Student: The target is nitrogen regulatory protein P-II from Spiroplasma.

Target sequence: MEIREKANLLMIYFAKDEEIMTSIQNVIREYMIIDARVFGHGYFKRMEYGILSKSDPIFFSKYLVEKLVTVTNIQGIIENRELSVMINSVDEQKEMHSGKLFTAVAENEMIITLDILKTD

Starting binder sequence: SKEKTKEEYIEELEKLTKSSEDDTESFIKPFEELLEKAKNGDEDLKKDIRKFLFIMRNFEYSLKRNAKRFAELFEKLAQ

This is the structural model for those sequences.
């Protein structure tokens, strides 16, 4: 994992085989990130995502995808140090996978940017 | 809406105090690491200093956010 700092942006360049969500959580702790916007793109070789299936109480139906996935949209937030990420993706069989991201393993060219809120 | 008790406000203050202590410890650690590198005569600290300054700005945000919340909770407790 390589990190590049540009103003209030923290750009995370993932190596192949790195777990995305755990890596971002480690960056949140290391850089003392409290509130931020999350965006990115790239490819996974494996992911687990969920779709809201009940709202009171909140419950997600989870799905495991163990194939190459082109991630066309990654959007999320860090609020009070808590990470939440939503994705749009398409697999190698052209099936769409969209929902809340729970786990993901990077393939190639995986870049996630954190746009960190500042007081100034 | 449900009014919080004095004990509930005190509990929130205790949690905020703990969170503020944790933030301070997280800030001190990278500073101590940078200082130790400087003491050991490491020649190229430019990247390490840039990283620490980035972390310091986030710690400043934490301090301002916590100070605002402390003020809010003490105002409620005084009512």
């Amino acid at each position: 994992m390589e990190i590049r700092e540009k103003a209030n942006l923290l750009m995370i360049y993932f190596a192949k085989d790195e777990e995305i969500m755990t890596s971002i959580q480690n960056v949140i702790r290391e850089y003392m990130i409290i509130d931020a916007r999350v965006f990115g793109h790239g490819y996974f070789k494996r992911m687990e995502y969920g779709i809201l299936s009940k709202s009171d109480p909140i419950f997600f139906s989870k799905y495991l995808v163990e194939k190459l996935v082109t991630v066309t949209n990654i959007q999320g937030i860090i609020e009070n140090r808590e990470l939440s990420v939503m994705i749009n993706s398409v697999d190698e069989q052209k099936e769409m996978h969209s929902g809340k991201l729970f786990t993901a393993v990077a393939e190639n060219e995986m870049i996630i940017t954190l746009d960190i809120l500042k007081t100034d | 809406s449900k009014e919080k008790t004095k004990e509930e406000y005190i509990e929130e203050l205790e949690k905020l105090t703990k969170s503020s202590e944790d933030d301070t410890e997280s800030f001190i650690k990278p500073f101590e690491e940078l200082l130790e590198k400087a003491k050991n005569g490491d020649e190229d600290l430019k990247k390490d200093i840039r990283k620490f300054l980035f972390i310091m700005r986030n710690f400043e945000y934490s301090l301002k956010r916590n100070a605002k919340r402390f003020a809010e909770l003490f105002e409620k407790l005084a009512q």

Tutor: All structures and outcomes here are computed predictions, not laboratory measurements.

Student: What happens with the binder mutations T5S, F54I, I55R and Y61W?

Tutor: F54 and I55 lie against a target patch around Y31, while Y61 touches the target's I34 and L117 to T119 and hydrogen-bonds to its D35. T5 has no steady contact. The design ranks worse, so the start remains the running best. No reliable pose emerges, though arginine at 55 may suit the largely nonpolar patch poorly.

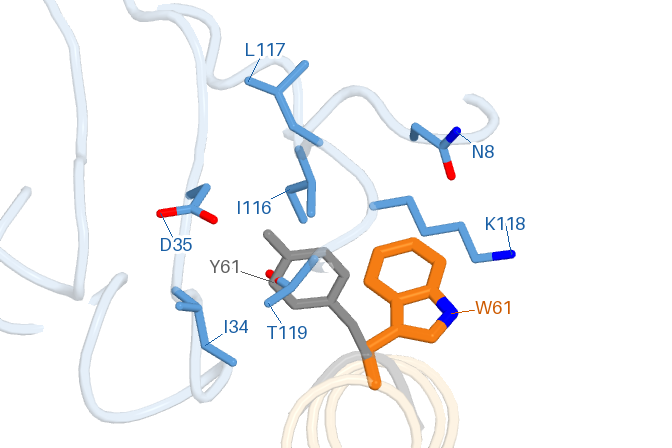
Y61W near target I34, D35 and T119, with the old side chain gray, the new one orange and target residues blue. Only one of the repeated predictions is pictured each time, with dashes for its possible hydrogen bonds; some don't hold up in repeat predictions, and the text doesn't count them.

Student: What about S26Q, S62I and N66Y?

Tutor: S26 touches target M32, S62 grazes target I34, and N66 has no steady partner. The set is predicted to improve binding and becomes the running best. Q26 keeps the M32 contact, I62 rests against target M32 and I34, and Y66 brushes target R81. Nearby hydrogen bonds also rearrange. Isoleucine plausibly covers those hydrophobic side chains better than serine, but its share is not isolated.

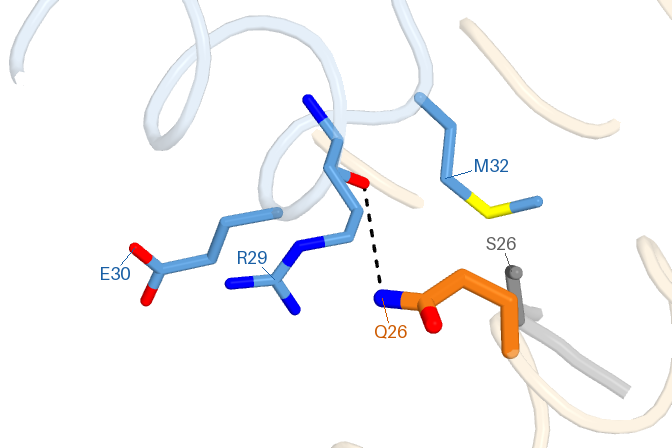
S26Q beside target R29, E30 and M32.

Student: And D23N, Q26R, K51R and F59H?

Tutor: D23, Q26 and F59 all touch target M32, and D23 and K51 form salt bridges with target R81 and E30, respectively. This design is predicted to destabilize the complex greatly and is dropped. Its placement is uncertain, but losing the charge at 23 and making M32's surroundings more polar could both contribute.

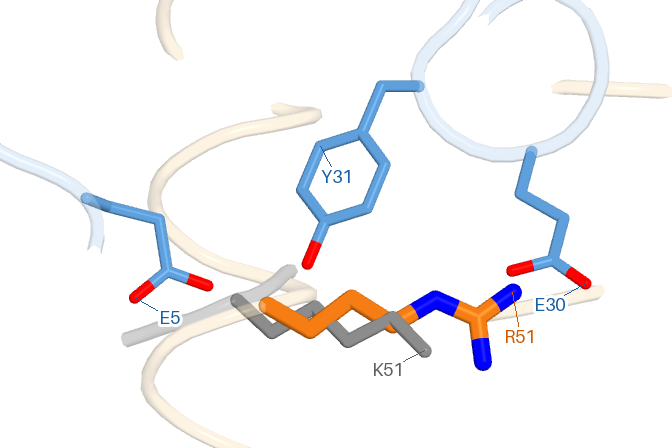
K51R with target E5, E30 and Y31.

Student: How do F54I, I55Y and N58F fare?

Tutor: F54 and I55 contact target Y31, while N58 hydrogen-bonds to that residue's backbone and to target K118. The design ranks far worse than the running best. There is no dependable pose to inspect, but phenylalanine cannot make asparagine's side-chain hydrogen bonds, and the new rings may crowd the site.

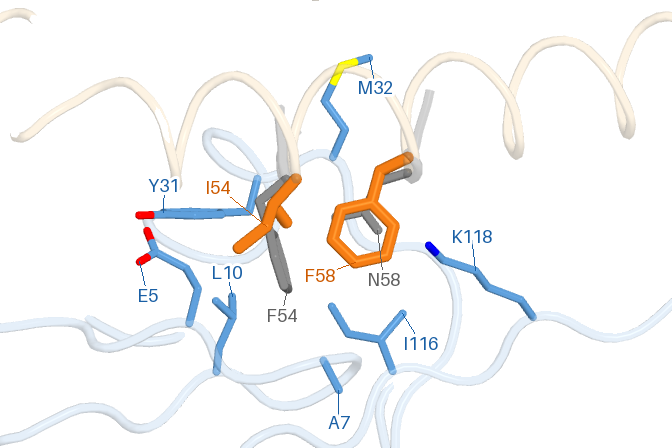
F54I and N58F laid onto the earlier design's pose, near target Y31, M32, I116 and K118.

Student: What comes of T24L, Q26E, F27M and R50K?

Tutor: Q26 and F27 lean on target M32, R50 pairs with target E5, and T24 makes no lasting contact. These mutations are expected to hurt badly and are not kept. The binder has no clear docking position. One possibility is that glutamate at 26 is unwelcome near the target's acidic E30.

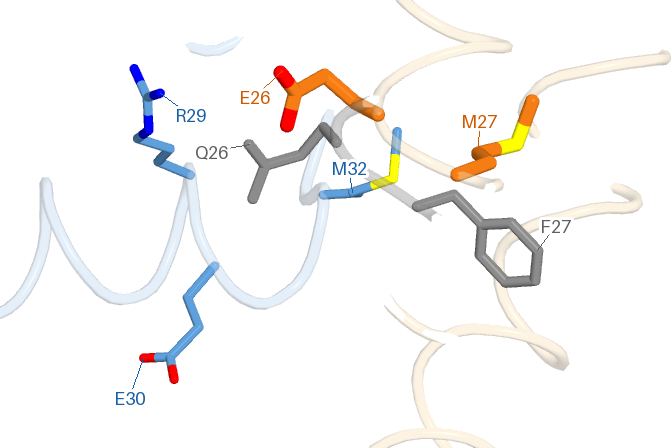
Q26E and F27M near target R29, E30 and M32.

Student: Suppose the mutations are F27V, I55F, N58W and R65H?

Tutor: F27, I55 and N58 gather around target M32, while R65 lies along target I34 and forms a salt bridge with target D35. The combination is predicted to impair binding severely, so the running best stands. With no trustworthy pose, I can only suspect excess bulk at 55 and 58 and lost polar pairings at 58 and 65.

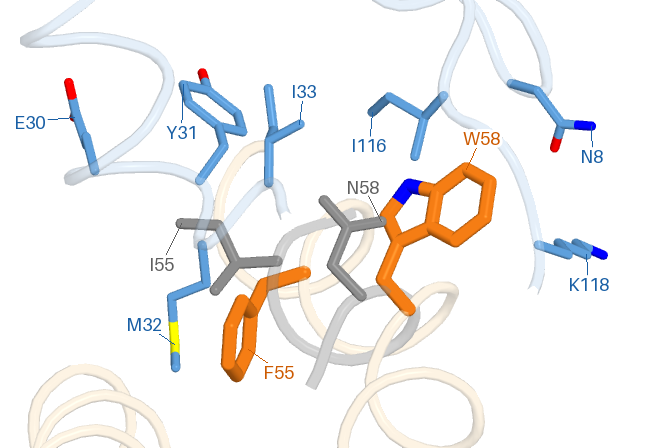
N58W and I55F with target Y31, M32, I116 and K118.

Student: What about K51S, F54Y, R57K and R65M?

Tutor: K51 and R65 pair with the target's E30 and D35, F54 sits against its Y31 patch, and R57 lies near its similarly charged K118. This design ranks far worse and is set aside. No convincing complex is predicted, perhaps because serine and methionine cannot supply those salt bridges.

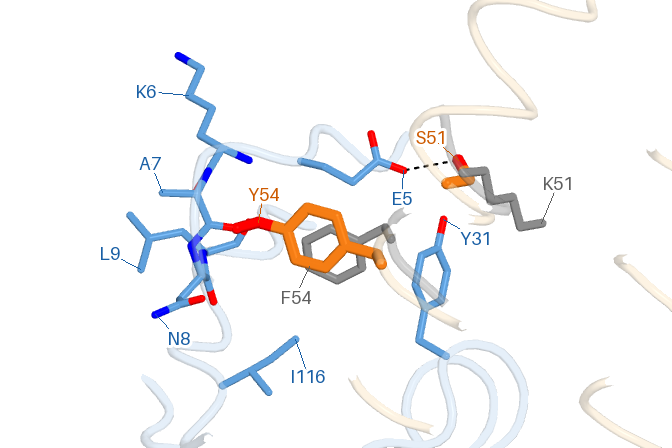
F54Y and K51S near target E5, Y31 and I116.

Student: And I28L with F54V?

Tutor: I28 has no steady contact, whereas F54 touches target E5, L10, Y31 and I116. The pair is predicted to stabilize the complex and is carried forward. V54 keeps only E5 and Y31, L28 stays off the interface, and binder Y61 regains its hydrogen bond to target D35, while binder K51 and N58 lose some contacts. A large ring at 54 thus seems unnecessary, though the contacts do not clearly explain the gain.

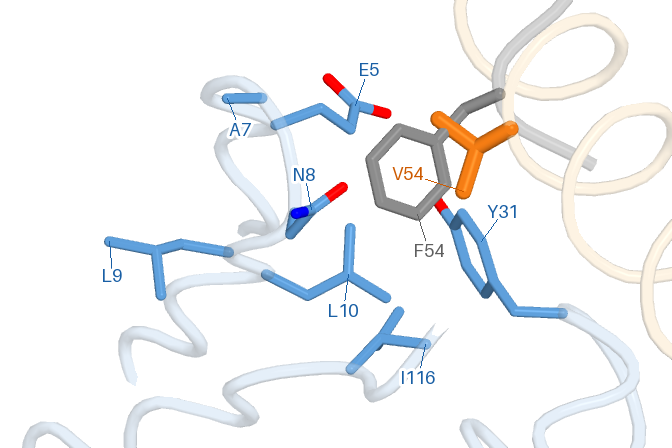
F54V beside target E5, L10, Y31 and I116.

Student: How does a design with D23E, R65W and Y66F do?

Tutor: D23 pairs with target R81, which Y66 grazes, and R65 engages target I34, D35 and N80. The design is expected to hurt binding greatly and is discarded. Its pose is unresolved. Tryptophan cannot replace arginine's charge beside D35, which is a plausible cause, although the other mutations may matter too.

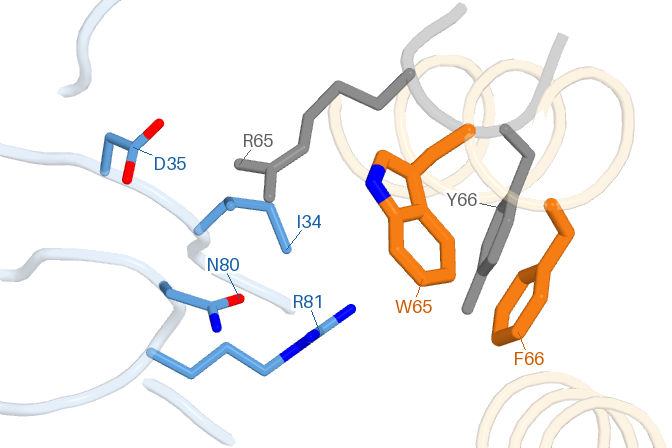
R65W and Y66F with target I34, D35, N80 and R81.

Student: What follows from R50S, K51N, I55E and Y61F?

Tutor: R50 skims target E5, K51 pairs with target E30, I55 touches target E30 to M32, and Y61 hydrogen-bonds to target D35. The design ranks far below the running best, with no reliable placement. Removing positive charges and adding a negative one probably suits this acidic stretch of the target poorly.

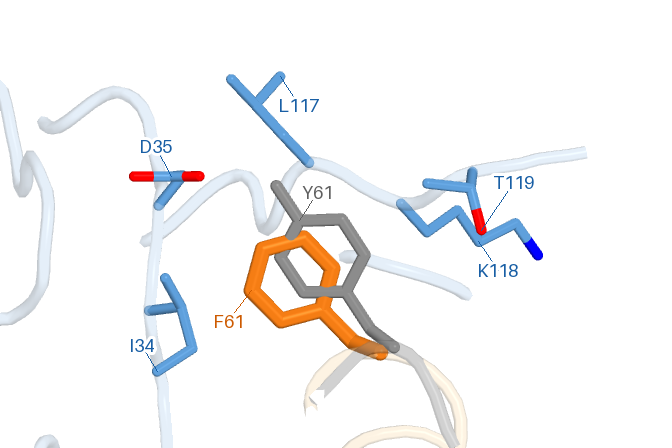
Y61F laid onto the earlier design's pose, near target I34, D35 and T119.

Student: What about S20T and F70Q?

Tutor: Neither original residue steadily touches the target. Predicted binding is about unchanged, so the running best stays. The new side chains also remain off the interface. Binder K51 gains packing against target E30, and Y66 a hydrogen bond to target R81, showing that added contacts need not lift the ranking.

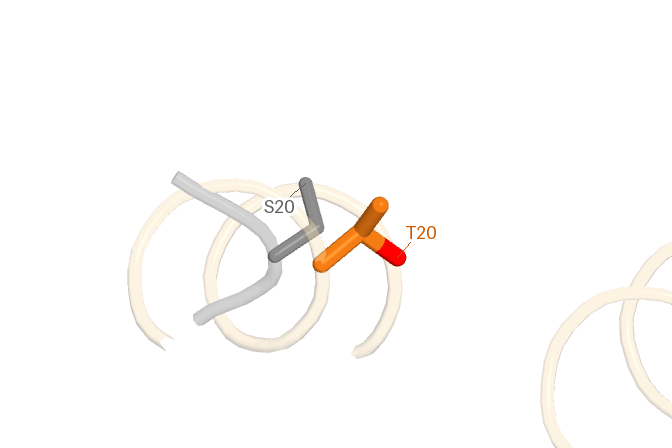
S20T, with no target residue close enough to draw.

Student: And S1N, F31R, D44S and K46E?

Tutor: These binder positions also lack steady target contacts. The design ranks better and becomes the running best. None of the new residues engages the target. Elsewhere, binder N58 reaches target I116, R57 no longer sits close to target K118, and Y61 loses target I34 and D35. Reduced charge repulsion might help, but the contacts offer no firm explanation.

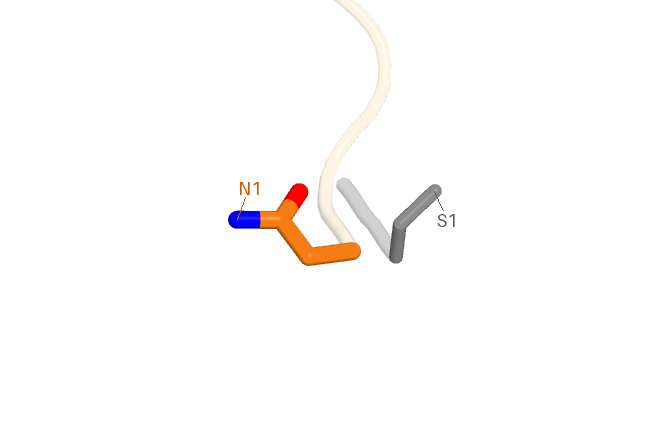
S1N, with the old binder laid onto the new pose and no target residue near enough to draw.

Student: What do N58D, F59N, R65M and K68D do?

Tutor: N58 and K68 hydrogen-bond to the target backbone at Y31 and D120, F59 touches target M32, and R65 pairs with target D35. The set is predicted to destabilize the complex sharply and is not adopted. No credible pose remains. Aspartate normally cannot donate side-chain hydrogen bonds, and losing a hydrophobic ring and a salt bridge may add to the cost.

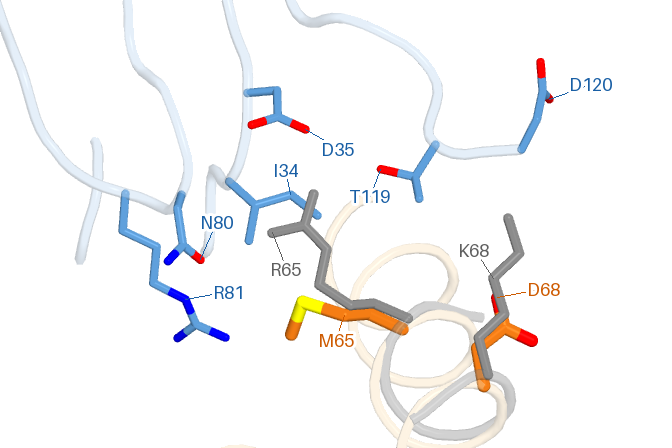
R65M and K68D laid onto the earlier design's pose, near target D35, N80 and D120.

Student: How about E14K, S20T, P30I and M56K?

Tutor: None of the old residues holds a steady target contact. These mutations are expected to help, and all are carried forward. I30 now touches target M32, binder Y61 gains contact with target L117 and a backbone hydrogen bond with T119, and binder Y66 bonds to target R81. Replacing proline may both steady the first helix and add hydrophobic cover, though P30I is not tested alone.

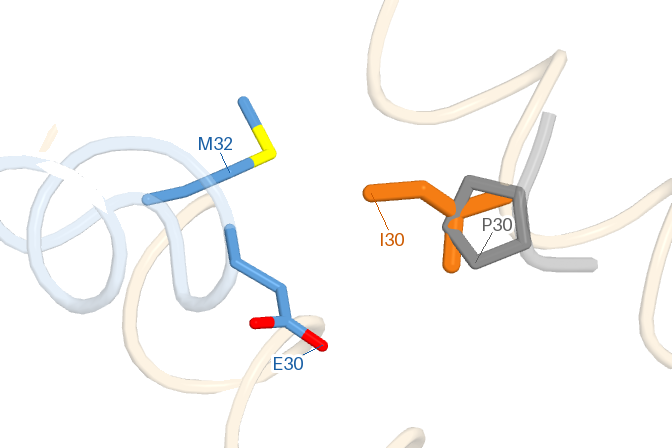
P30I beside target E30 and M32.

Student: What happens with Q26F and I62M?

Tutor: Q26 hydrogen-bonds to the backbone of target R29 and touches target M32, while I62 spans target M32 and I34. The pair is predicted to impair binding and is dropped. F26 keeps M32 but loses the hydrogen bond, M62 keeps only I34, and binder Y61 gives up its recent gains. Hydrophobicity alone seems insufficient here, with shape and hydrogen bonding probably counting too.

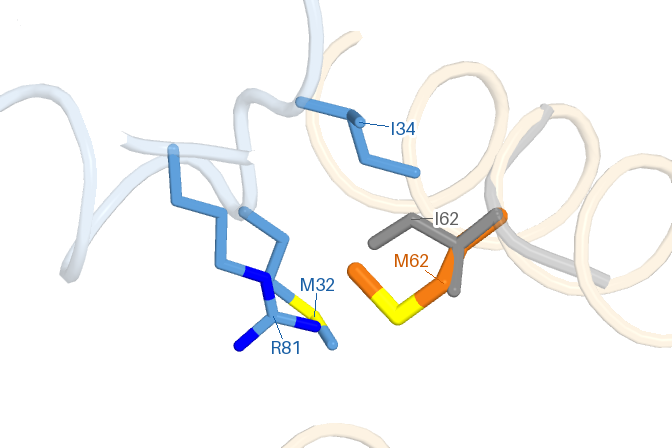
I62M with target M32, I34 and R81.

Student: And Q26E, F27M, I55M and I62S?

Tutor: All the original residues touch target M32, and Q26 also bonds to the target backbone. The design ranks far worse than the running best. E26 has no steady contact and S62 only grazes target I34 and R81, although M27 and M55 still reach M32. Binder N58 and Y61 also lose target I116. Thinner cover over M32 and I34 is a likely contributor.

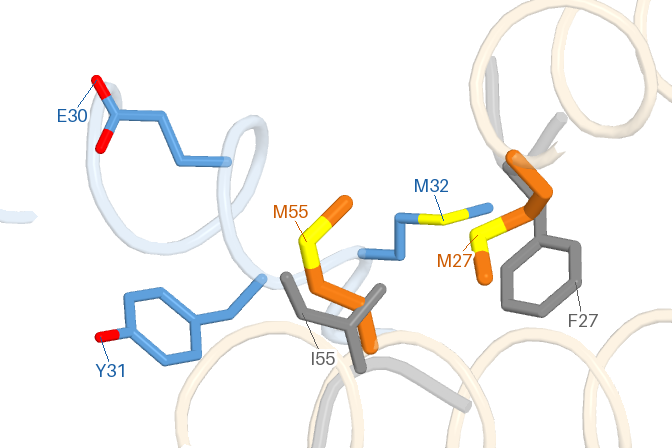
I55M and F27M near target E30, Y31 and M32.

Student: What about F27M, K51Y, F59Q and R65K?

Tutor: F27 and F59 press against target M32, and K51 and R65 form salt bridges with target E30 and D35. The design is expected to hurt binding greatly and is not kept. It cannot be placed with confidence, possibly because it sacrifices both the aromatic cover on M32 and the charge facing E30.

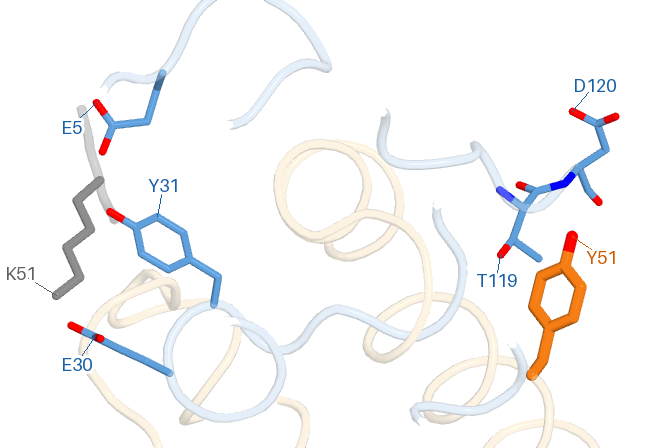
K51Y laid onto the earlier design's pose, with target E5, E30 and Y31.

Student: Which design is best overall?

Tutor: It is the one carrying S26Q, S62I and N66Y; I28L and F54V; S1N, F31R, D44S and K46E; and E14K, S20T, P30I and M56K. It ranks far better than the start, and its interface is predicted with confidence.

Final binder sequence: NKEKTKEEYIEELKKLTKSTEDDTEQFLKIREELLEKAKNGDESLEKDIRKFLVIKRNFEYILKRYAKRFAELFEKLAQ

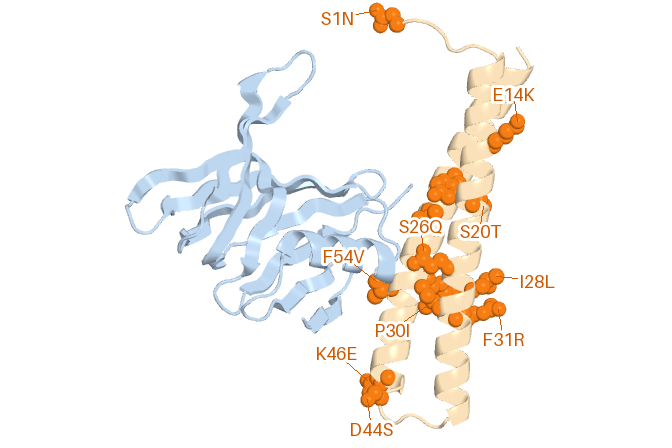
The whole final complex, with the target pale blue, the binder pale orange and side chains that differ from the start as orange spheres.

Student: What does this target want from a binder?

Tutor: The predictions favor hydrophobic cover around target M32, supplied by F27 and I30 on the binder's first helix and I55, F59 and I62 on its second. Beside it, a small valine at 54 is enough against target Y31, while binder Y61 lays an aromatic ring along target I116 to T119.

Around that core, they favor complementary charges: binder D23 facing target R81, K51 facing target E30, and R65 facing target D35. They also favor the neutral amides Q26 and N58, which hydrogen-bond to the target backbone at R29 and Y31. Binder R57 and Y66 add hydrogen bonds to the target's A7 backbone and to its R81.

They disfavor designs that remove those charges or amides, put charged or aromatic residues at 55, or make 59 or 62 polar. Because mutations always come in groups, these are inferences about combinations, and no single substitution is shown to be decisive.